Fitting a helical minibinder to a cupin domain protein

A surface that mixes exposed nonpolar groups with acidic side chains poses a problem of chemistry. A binder has to shield the nonpolar groups from water without stranding a charge or crowding the neighboring atoms. The target here was such a surface on a cupin domain-containing protein from Streptomycetaceae, and the binder was a helical miniprotein of 83 residues. All structures and outcomes were computational predictions, so any gain, loss or lack of change in binding was computed rather than measured.

Target sequence: MHAFSWKHDELVHEPAYNTHARRIFPFPGVEEPFWGGAWVAVDPGETITPHAHDEKEIFFIVTGQGRWRLGDEVREVGYGDTLYMTPFVEHDLTNTGTERLVFVSIWWGGAEAVAKERAQWAERLGVAPEQPEQPEQPEQAEPTEAAAAEGTR

Starting binder sequence: SKAEELEEALQKIVEGGKLKKFRKAFLEKFKGSEDLSVLEARIILETYDETPNADEKAVVRSLSRILRKSPNIEKVVEFVEKQ

The two are predicted to dock like this:
Amino acid sequence: MHAFSWKHDELVHEPAYNTHARRIFPFPGVEEPFWGGAWVAVDPGETITPHAHDEKEIFFIVTGQGRWRLGDEVREVGYGDTLYMTPFVEHDLTNTGTERLVFVSIWWGGAEAVAKERAQWAERLGVAPEQPEQPEQPEQAEPTEAAAAEGTR
Amino acid sequence: SKAEELEEALQKIVEGGKLKKFRKAFLEKFKGSEDLSVLEARIILETYDETPNADEKAVVRSLSRILRKSPNIEKVVEFVEKQ
Repeated sequence: MHAFSWKHDELVHEPAYNTHARRIFPFPGVEEPFWGGAWVAVDPGETITPHAHDEKEIFFIVTGQGRWRLGDEVREVGYGDTLYMTPFVEHDLTNTGTERLVFVSIWWGGAEAVAKERAQWAERLGVAPEQPEQPEQPEQAEPTEAAAAEGTR
Repeated sequence: SKAEELEEALQKIVEGGKLKKFRKAFLEKFKGSEDLSVLEARIILETYDETPNADEKAVVRSLSRILRKSPNIEKVVEFVEKQ
């Protein structure tokens, strides 16, 4: 059985994104998938550094309230909301409340992850890697950027 | 460096409003390539094509980060600079 609980004092500051976060993977002895995820917190009044990336991404708002921007669109969000981040569209999230805004981020389908998974399958099936199609398979991403998606090093 | 030349050439493509044309040319030029960095770049460019109002500067940053690792970076830079 593999489990952990996030705690406010266990989230690592990520100044490039203006967040605090903890990655979901790894679990001991569990092969990491081709997708990534993190628990993320934004302090009251703060905004995640705006950015765009090639991964698809979802935020699940766990506690708090905020203002979400995706390109030119803006929406108030809070507990229980699910937010989809379109690849290459700039996004941010502002904590409009008085307590930490906490969400889980899951990201997948970035070019690196897709290419690696296709290469792994080609090897397993004994064929050369194919020209890429539009797959929606996840990659392991590092949540070192705003919006907690892999996209930078 | 070749990485700096690549980034500069890609930035000129975006500044010139040529990224859609560049996508088509890149996909044709490197069709069937076994270079992993080229494969990743093709995936980025297909994601770009599917995304209305994509941030082209973000697309180019991703392309630069991926292609700078190519074992064929000299050929890639030469191609991009000619666009």

The site included a target loop bearing Pro87 and Phe88, with the acids Asp54 and Glu90 nearby, and a target helix presenting Ala111, Glu112, Val114 and Ala115. From the binder's third helix, Leu39, Glu40, Ile43 and Ile44 lay against that helix, while Leu39 and Arg42 reached the target's Pro132. Binder residues Ile44 and Thr47, with Val59 and Ser62 from the fourth helix, gathered around Phe88. In the connecting loop, the binder's Asp55 made a backbone-to-backbone hydrogen bond with Phe88, although it also sat near the like charge of Glu90. Each mutant was made from, and compared with, the best design so far, called the baseline. All substitutions were in the binder.

The mutant K31G/V59W scored below the starting design. Lys31, in a binder loop, had made no lasting contact with the target, whereas Val59 had rested against the target's Phe88. The mutant could not be placed on the target with confidence. Tryptophan may have been too large for the space beside the ring, but glycine could also have loosened the binder, and the two effects could not be separated.

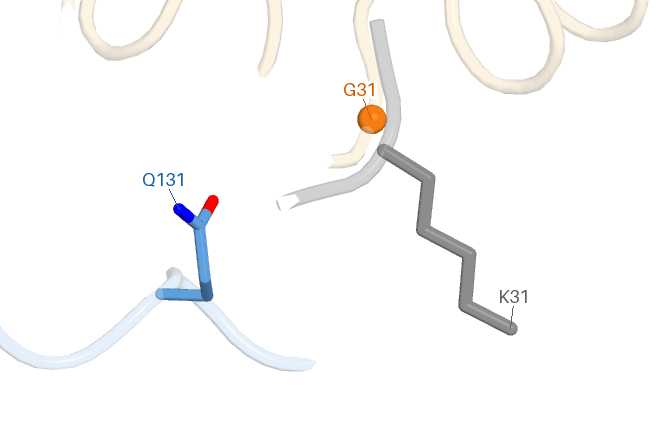
K31G is shown near the target's Gln131, with the old side chain in gray, the new one in orange and target residues in blue, as in all the close-ups. The close-ups each come from a single predicted structure, whose polar contacts are dashed; the text follows the consensus of the predictions, so the two can differ.

With I43A/R65K, computed binding was essentially unchanged. The binder's Ile43 had covered Ala111, Val114 and Ala115 on the target helix, and Arg65 had grazed the target's Asp54; neither replacement kept a steady contact. The binder shifted, losing the contacts of Glu40 and Arg42, while its Asp55 met the target's Ala52, its Ser62 met Asp54, and its Lys69 formed a salt bridge with Glu112. These gains may have offset the losses. The starting design remained the baseline.

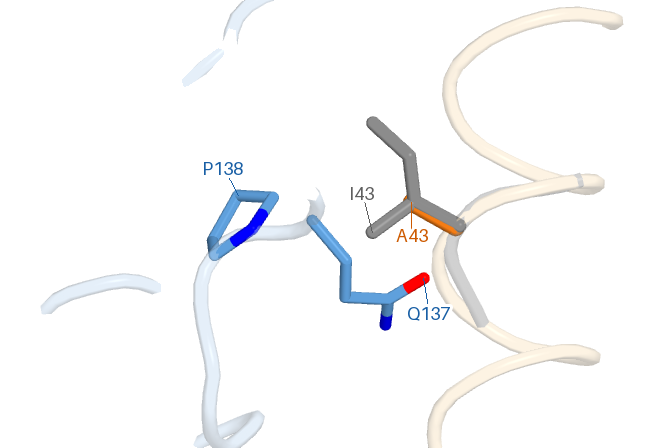
I43A is shown with the target's Gln137 and Pro138, the old binder being laid onto the new pose.

E40S/R65N gave a better predicted binder. Glu40 had lain against the target's Ala111 and Glu112, putting one acid beside another, and the small, neutral serine kept only the contact with Ala111. Asn65 gave up the arginine's marginal contact with Asp54. In the adjusted pose, the binder's Leu39 left Gln131, but its Ile66 settled against Glu112 and its Lys69 made a salt bridge to that same residue. Removing a negative charge plausibly made Glu112 easier to approach, although neither substitution was tested alone. This mutant became the baseline.

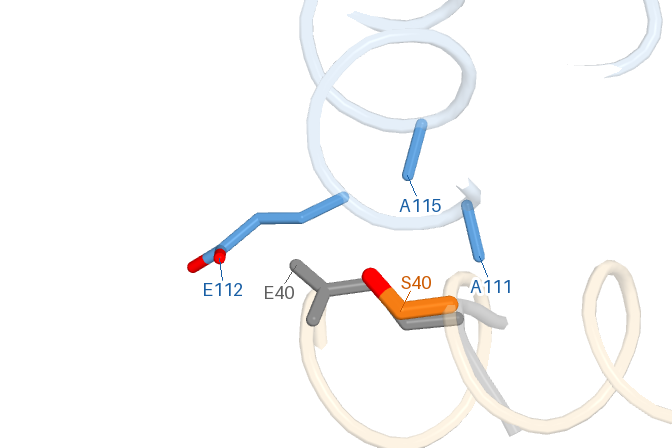
E40S is shown with the target's Ala111, Glu112 and Ala115.

Computed binding went down sharply with I44W/T51F. The binder's Ile44 had sat between the target's Phe88 and Ala111, and Thr51, in the loop after the third helix, had brushed Thr86 and Pro87. With large aromatic groups at both positions, no reliable arrangement of the complex emerged. Crowding around the target loop was a reasonable explanation, though either ring or both could have been responsible.

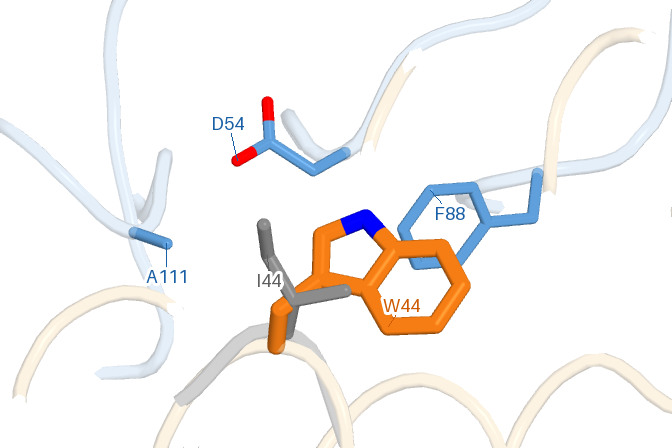
I44W is shown with the target's Asp54, Phe88 and Ala111, the mutant being laid onto the earlier pose.

N53W/V59G was far inferior by the score. Asn53, in the binder's loop, had made only glancing contact with the target's Val89, while Val59 had supported Phe88. Again the position of the binder was uncertain. Glycine offers no side chain to cover an aromatic ring and tends to destabilize a helix, but the added tryptophan might also have interfered. Both mutants lacking Val59 had lost a well-defined pose, which suggested a role for the valine without proving it.

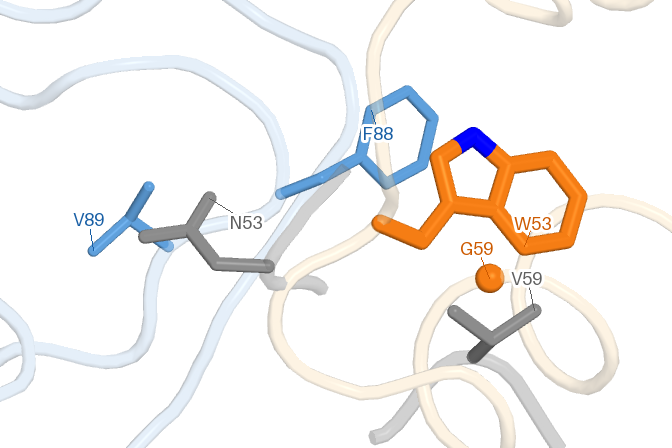
N53W and V59G are shown with the target's Phe88 and Val89.

The single substitution Y48K was expected to make a weaker binder. Tyr48, on the third helix, had only skimmed the target's Phe88, and lysine did the same, so the contacts did not account for the decline. An aromatic ring may simply have suited the edge of this nonpolar patch better than a flexible, charged chain.

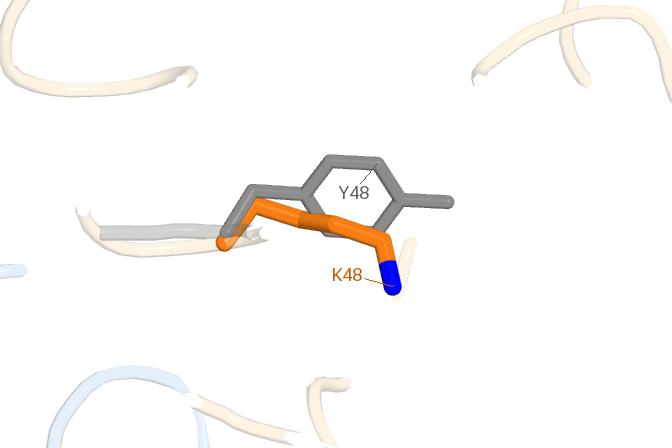
Y48K is shown with the old binder laid onto the new pose and no target residue close enough to be drawn.

S40E/I43Y scored far below the baseline. The binder's Ser40 had touched Ala111, and its Ile43 had fitted over Ala111, Val114 and Ala115; the mutant had no dependable placement at all. It restored the acid that had once lain next to the target's Glu112 and put a long phenolic side chain in place of a compact aliphatic one. Repulsion and poor fit could both have contributed.

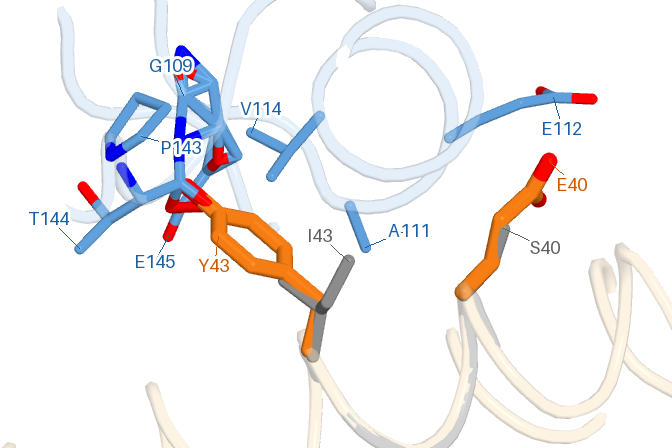
S40E and I43Y are shown on the earlier pose with target residues including Ala111, Glu112 and Val114.

S62G lowered computed binding. Ser62, on the binder's fourth helix, had lain against the target's Phe88, and glycine made no persistent contact. Even a very small side chain can help enclose a ring, and its removal probably left Phe88 less well covered. The flexibility of glycine within a helix may have added to the cost.

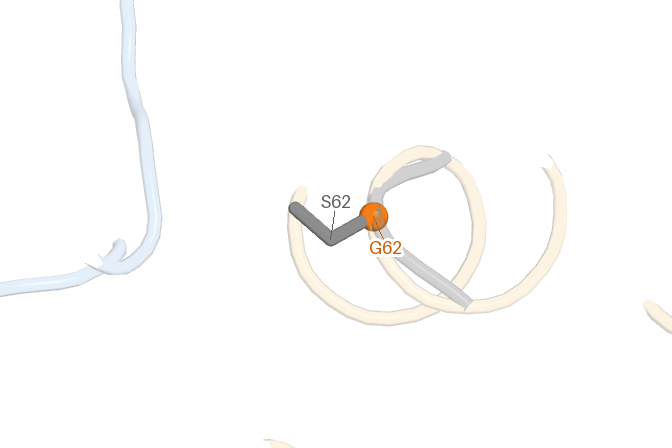
S62G is shown with the old binder laid onto the new pose and no target residue near enough to appear.

The mutant L39I scored above the baseline. Leu39 by now made only light contact with the target's Ala115. Isoleucine kept that contact and also grazed Gln131 as the pose shifted. The two side chains are the same size, but isoleucine branches closer to the backbone, and that shape may have seated the third helix more favorably. Such faint contacts explained the gain only in part. L39I was carried forward with E40S/R65N as the new baseline.

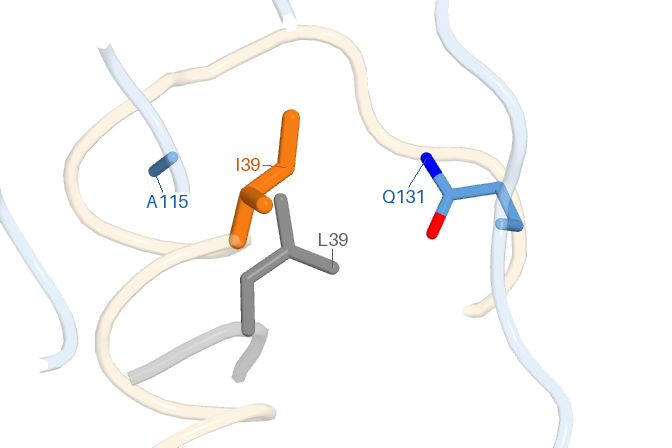
L39I is shown with the target's Ala115 and Gln131.

I43A, now made alone, produced a much poorer predicted binder. The isoleucine's contacts with the target's Ala111, Val114 and Ala115 disappeared, and in the shifted pose the alanine lay against Gln134 and Pro135 instead. A methyl group evidently could not cover the same nonpolar patch. The earlier I43A/R65K mutant had also lost this patch, but it had gained contacts elsewhere and was compared with a lower-scoring baseline. The cost of a substitution can thus depend on the sequence around it.

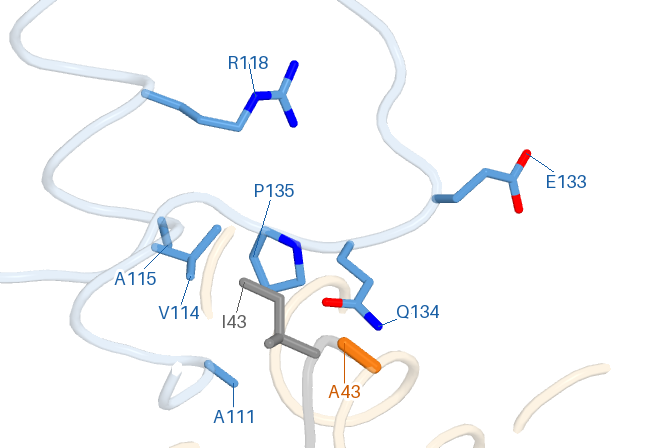
I43A is shown with target residues including Ala111, Val114, Ala115, Gln134 and Pro135.

I44H caused a large fall in computed binding. Histidine kept the contact that Ile44 had made with the target's Phe88, but left Ala111 and lay against Asp54, to which it formed a hydrogen bond. The binder moved, and its Ser40 came against Glu112. A new hydrogen bond need not be a net gain, since both partners must first give up water. The rigid, polar ring probably fitted this position poorly.

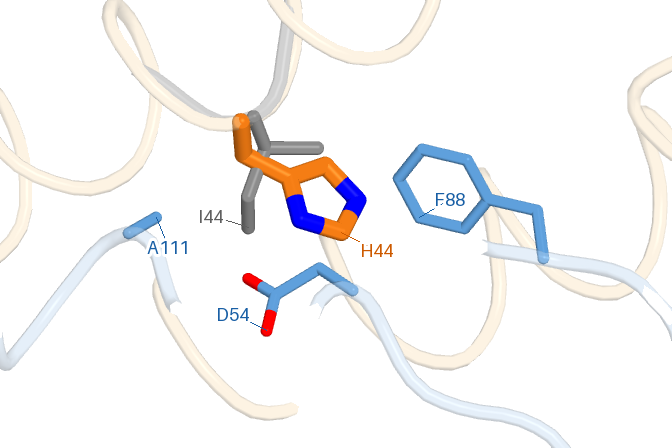
I44H is shown with the target's Asp54, Phe88 and Ala111, the old binder being laid onto the new pose.

By the score, E46A was greatly inferior to the baseline. Glu46, on the binder's third helix, had made only a slight contact with the target's Glu133, yet the alanine mutant could not be positioned with any certainty. The contacts did not explain this result, since removing an acid from beside another acid would ordinarily seem harmless.

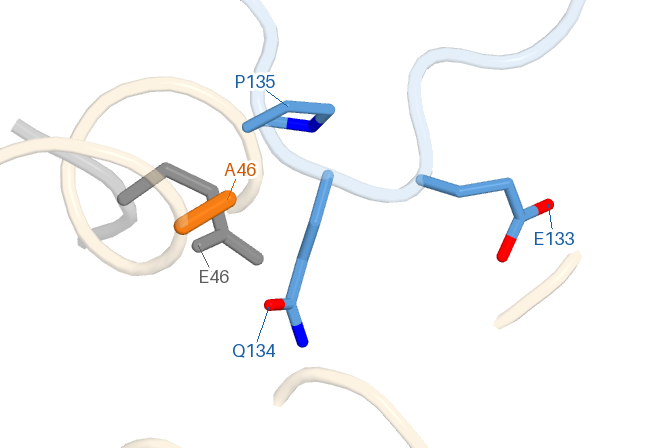
E46A is shown with the target's Glu133, Gln134 and Pro135.

E50R was expected to be a much weaker binder. Neither Glu50 nor the arginine that replaced it, near the end of the third helix, held a steady contact with the target, although the pose shifted. Reversing a charge can act at a distance or disturb interactions within the binder, but no direct contact identified the cause.

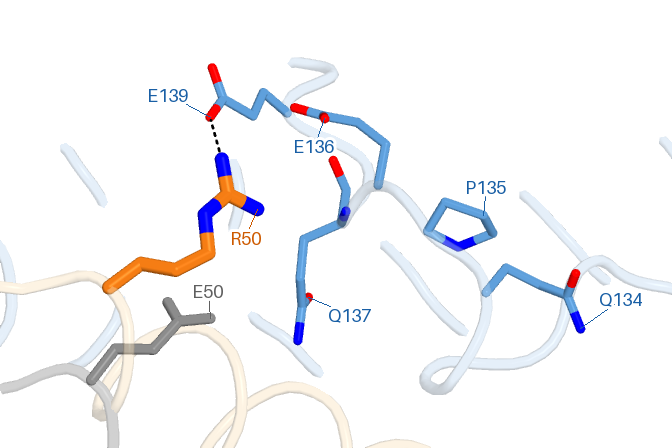
E50R is shown with the target's Gln134, Pro135, Glu136, Gln137 and Glu139.

R42H/E50R also scored far below the baseline. The binder's Arg42 had been lightly touching the target's Gln131 and Pro132, and histidine rested more fully against Pro132 in a shifted pose. Arg50 again found no lasting partner. Because E50R alone had produced a large drop, the result said little about histidine except that it did not rescue the charge reversal.

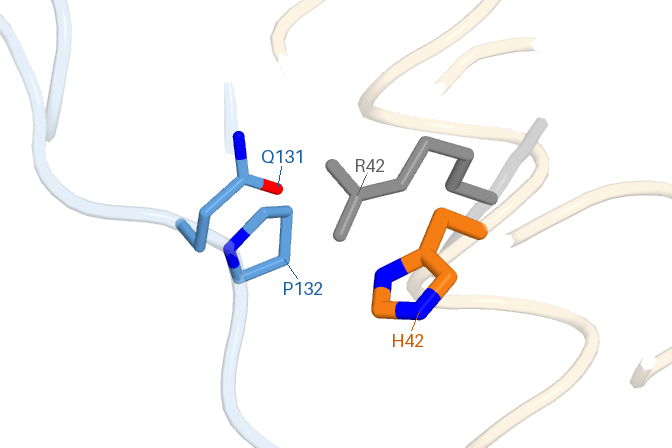
R42H is shown with the target's Gln131 and Pro132.

With I43Y by itself, computed binding went down steeply. Tyrosine retained the isoleucine's contact with the target's Ala111 and made a hydrogen bond to the target's Lys56, but lost Val114 and Ala115 as the binder moved. The polar interaction apparently did not repay the loss of nonpolar cover. Taken with the alanine result, this suggested that position 43 needed a particular size and shape to span the patch.

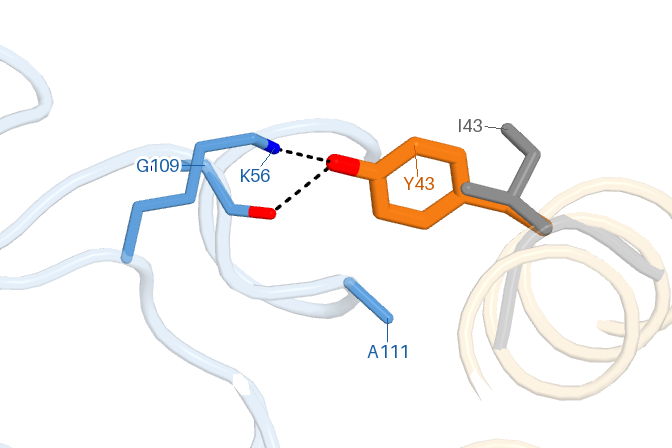
I43Y is shown with the target's Lys56, Gly109 and Ala111, the old binder being laid onto the new pose.

S62E/I66L yielded a poorer predicted binder. Glutamate at position 62 still touched the target's Phe88, as serine had, but brought a negative charge close to Asp54. Leucine at position 66 preserved the isoleucine's contact with Glu112, and in the shifted pose the binder's Ile44 also met Asp54. Repulsion between the acids was the more evident liability, although an effect of the leucine could not be excluded.

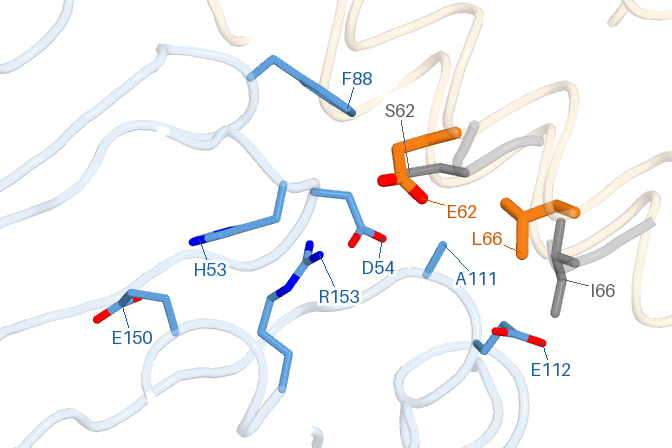
S62E and I66L are shown with target residues including Asp54, Phe88, Ala111 and Glu112.

I44A raised computed binding. Ile44 had pressed against the target's Phe88 and Ala111, and alanine only brushed them. However, the binder's Tyr48 now lay firmly against Phe88, and its Ser40 met Glu112. The smaller side chain seemed to let its neighbors approach more closely, an interpretation consistent with the poor results for histidine and for the mutant containing tryptophan here. The substitution was kept.

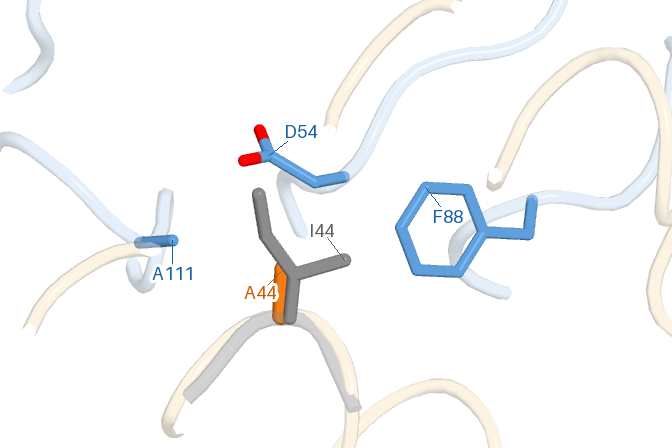
I44A is shown with the target's Asp54, Phe88 and Ala111.

The best design overall therefore carried L39I/E40S/I44A/R65N. It scored far above the starting design, and its interface was modelled with confidence.

Final binder sequence: SKAEELEEALQKIVEGGKLKKFRKAFLEKFKGSEDLSVISARIALETYDETPNADEKAVVRSLSNILRKSPNIEKVVEFVEKQ

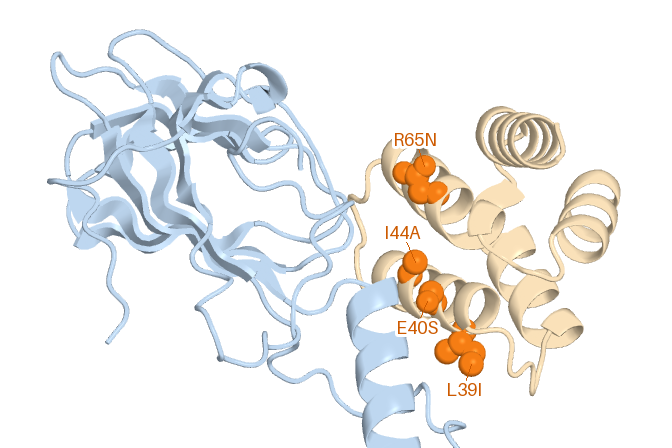
The whole final complex is shown with the target in pale blue, the binder in pale orange and the side chains that differ from the start as orange spheres.

The predictions favored a binder that covered two nonpolar features of this target closely. On the target helix, Ala111, Val114 and Ala115 were best served by a branched aliphatic side chain at binder position 43, where isoleucine was preferred to alanine and tyrosine. Leu36 added contact with Ala115, isoleucine was preferred to leucine at position 39, and Arg42 lay against Pro132. On the target loop, Phe88 was enclosed by the binder's Thr47, Tyr48, Val59 and Ser62 and held by the backbone hydrogen bond from Asp55. The models favored an aromatic ring over lysine at position 48, a small neutral side chain at 62, and alanine over larger residues at 44.

Around the target's Glu112, the favored arrangement was a neutral serine at binder position 40, a nonpolar contact from Ile66 and a positive partner in Lys69. The predictions argued against new acids beside Glu112 or Asp54, bulky rings at positions 43 and 44, and glycine in the helix facing Phe88, though some of this evidence came from paired substitutions. They also favored keeping the binder's Glu46 and Glu50, for reasons that the contacts did not reveal.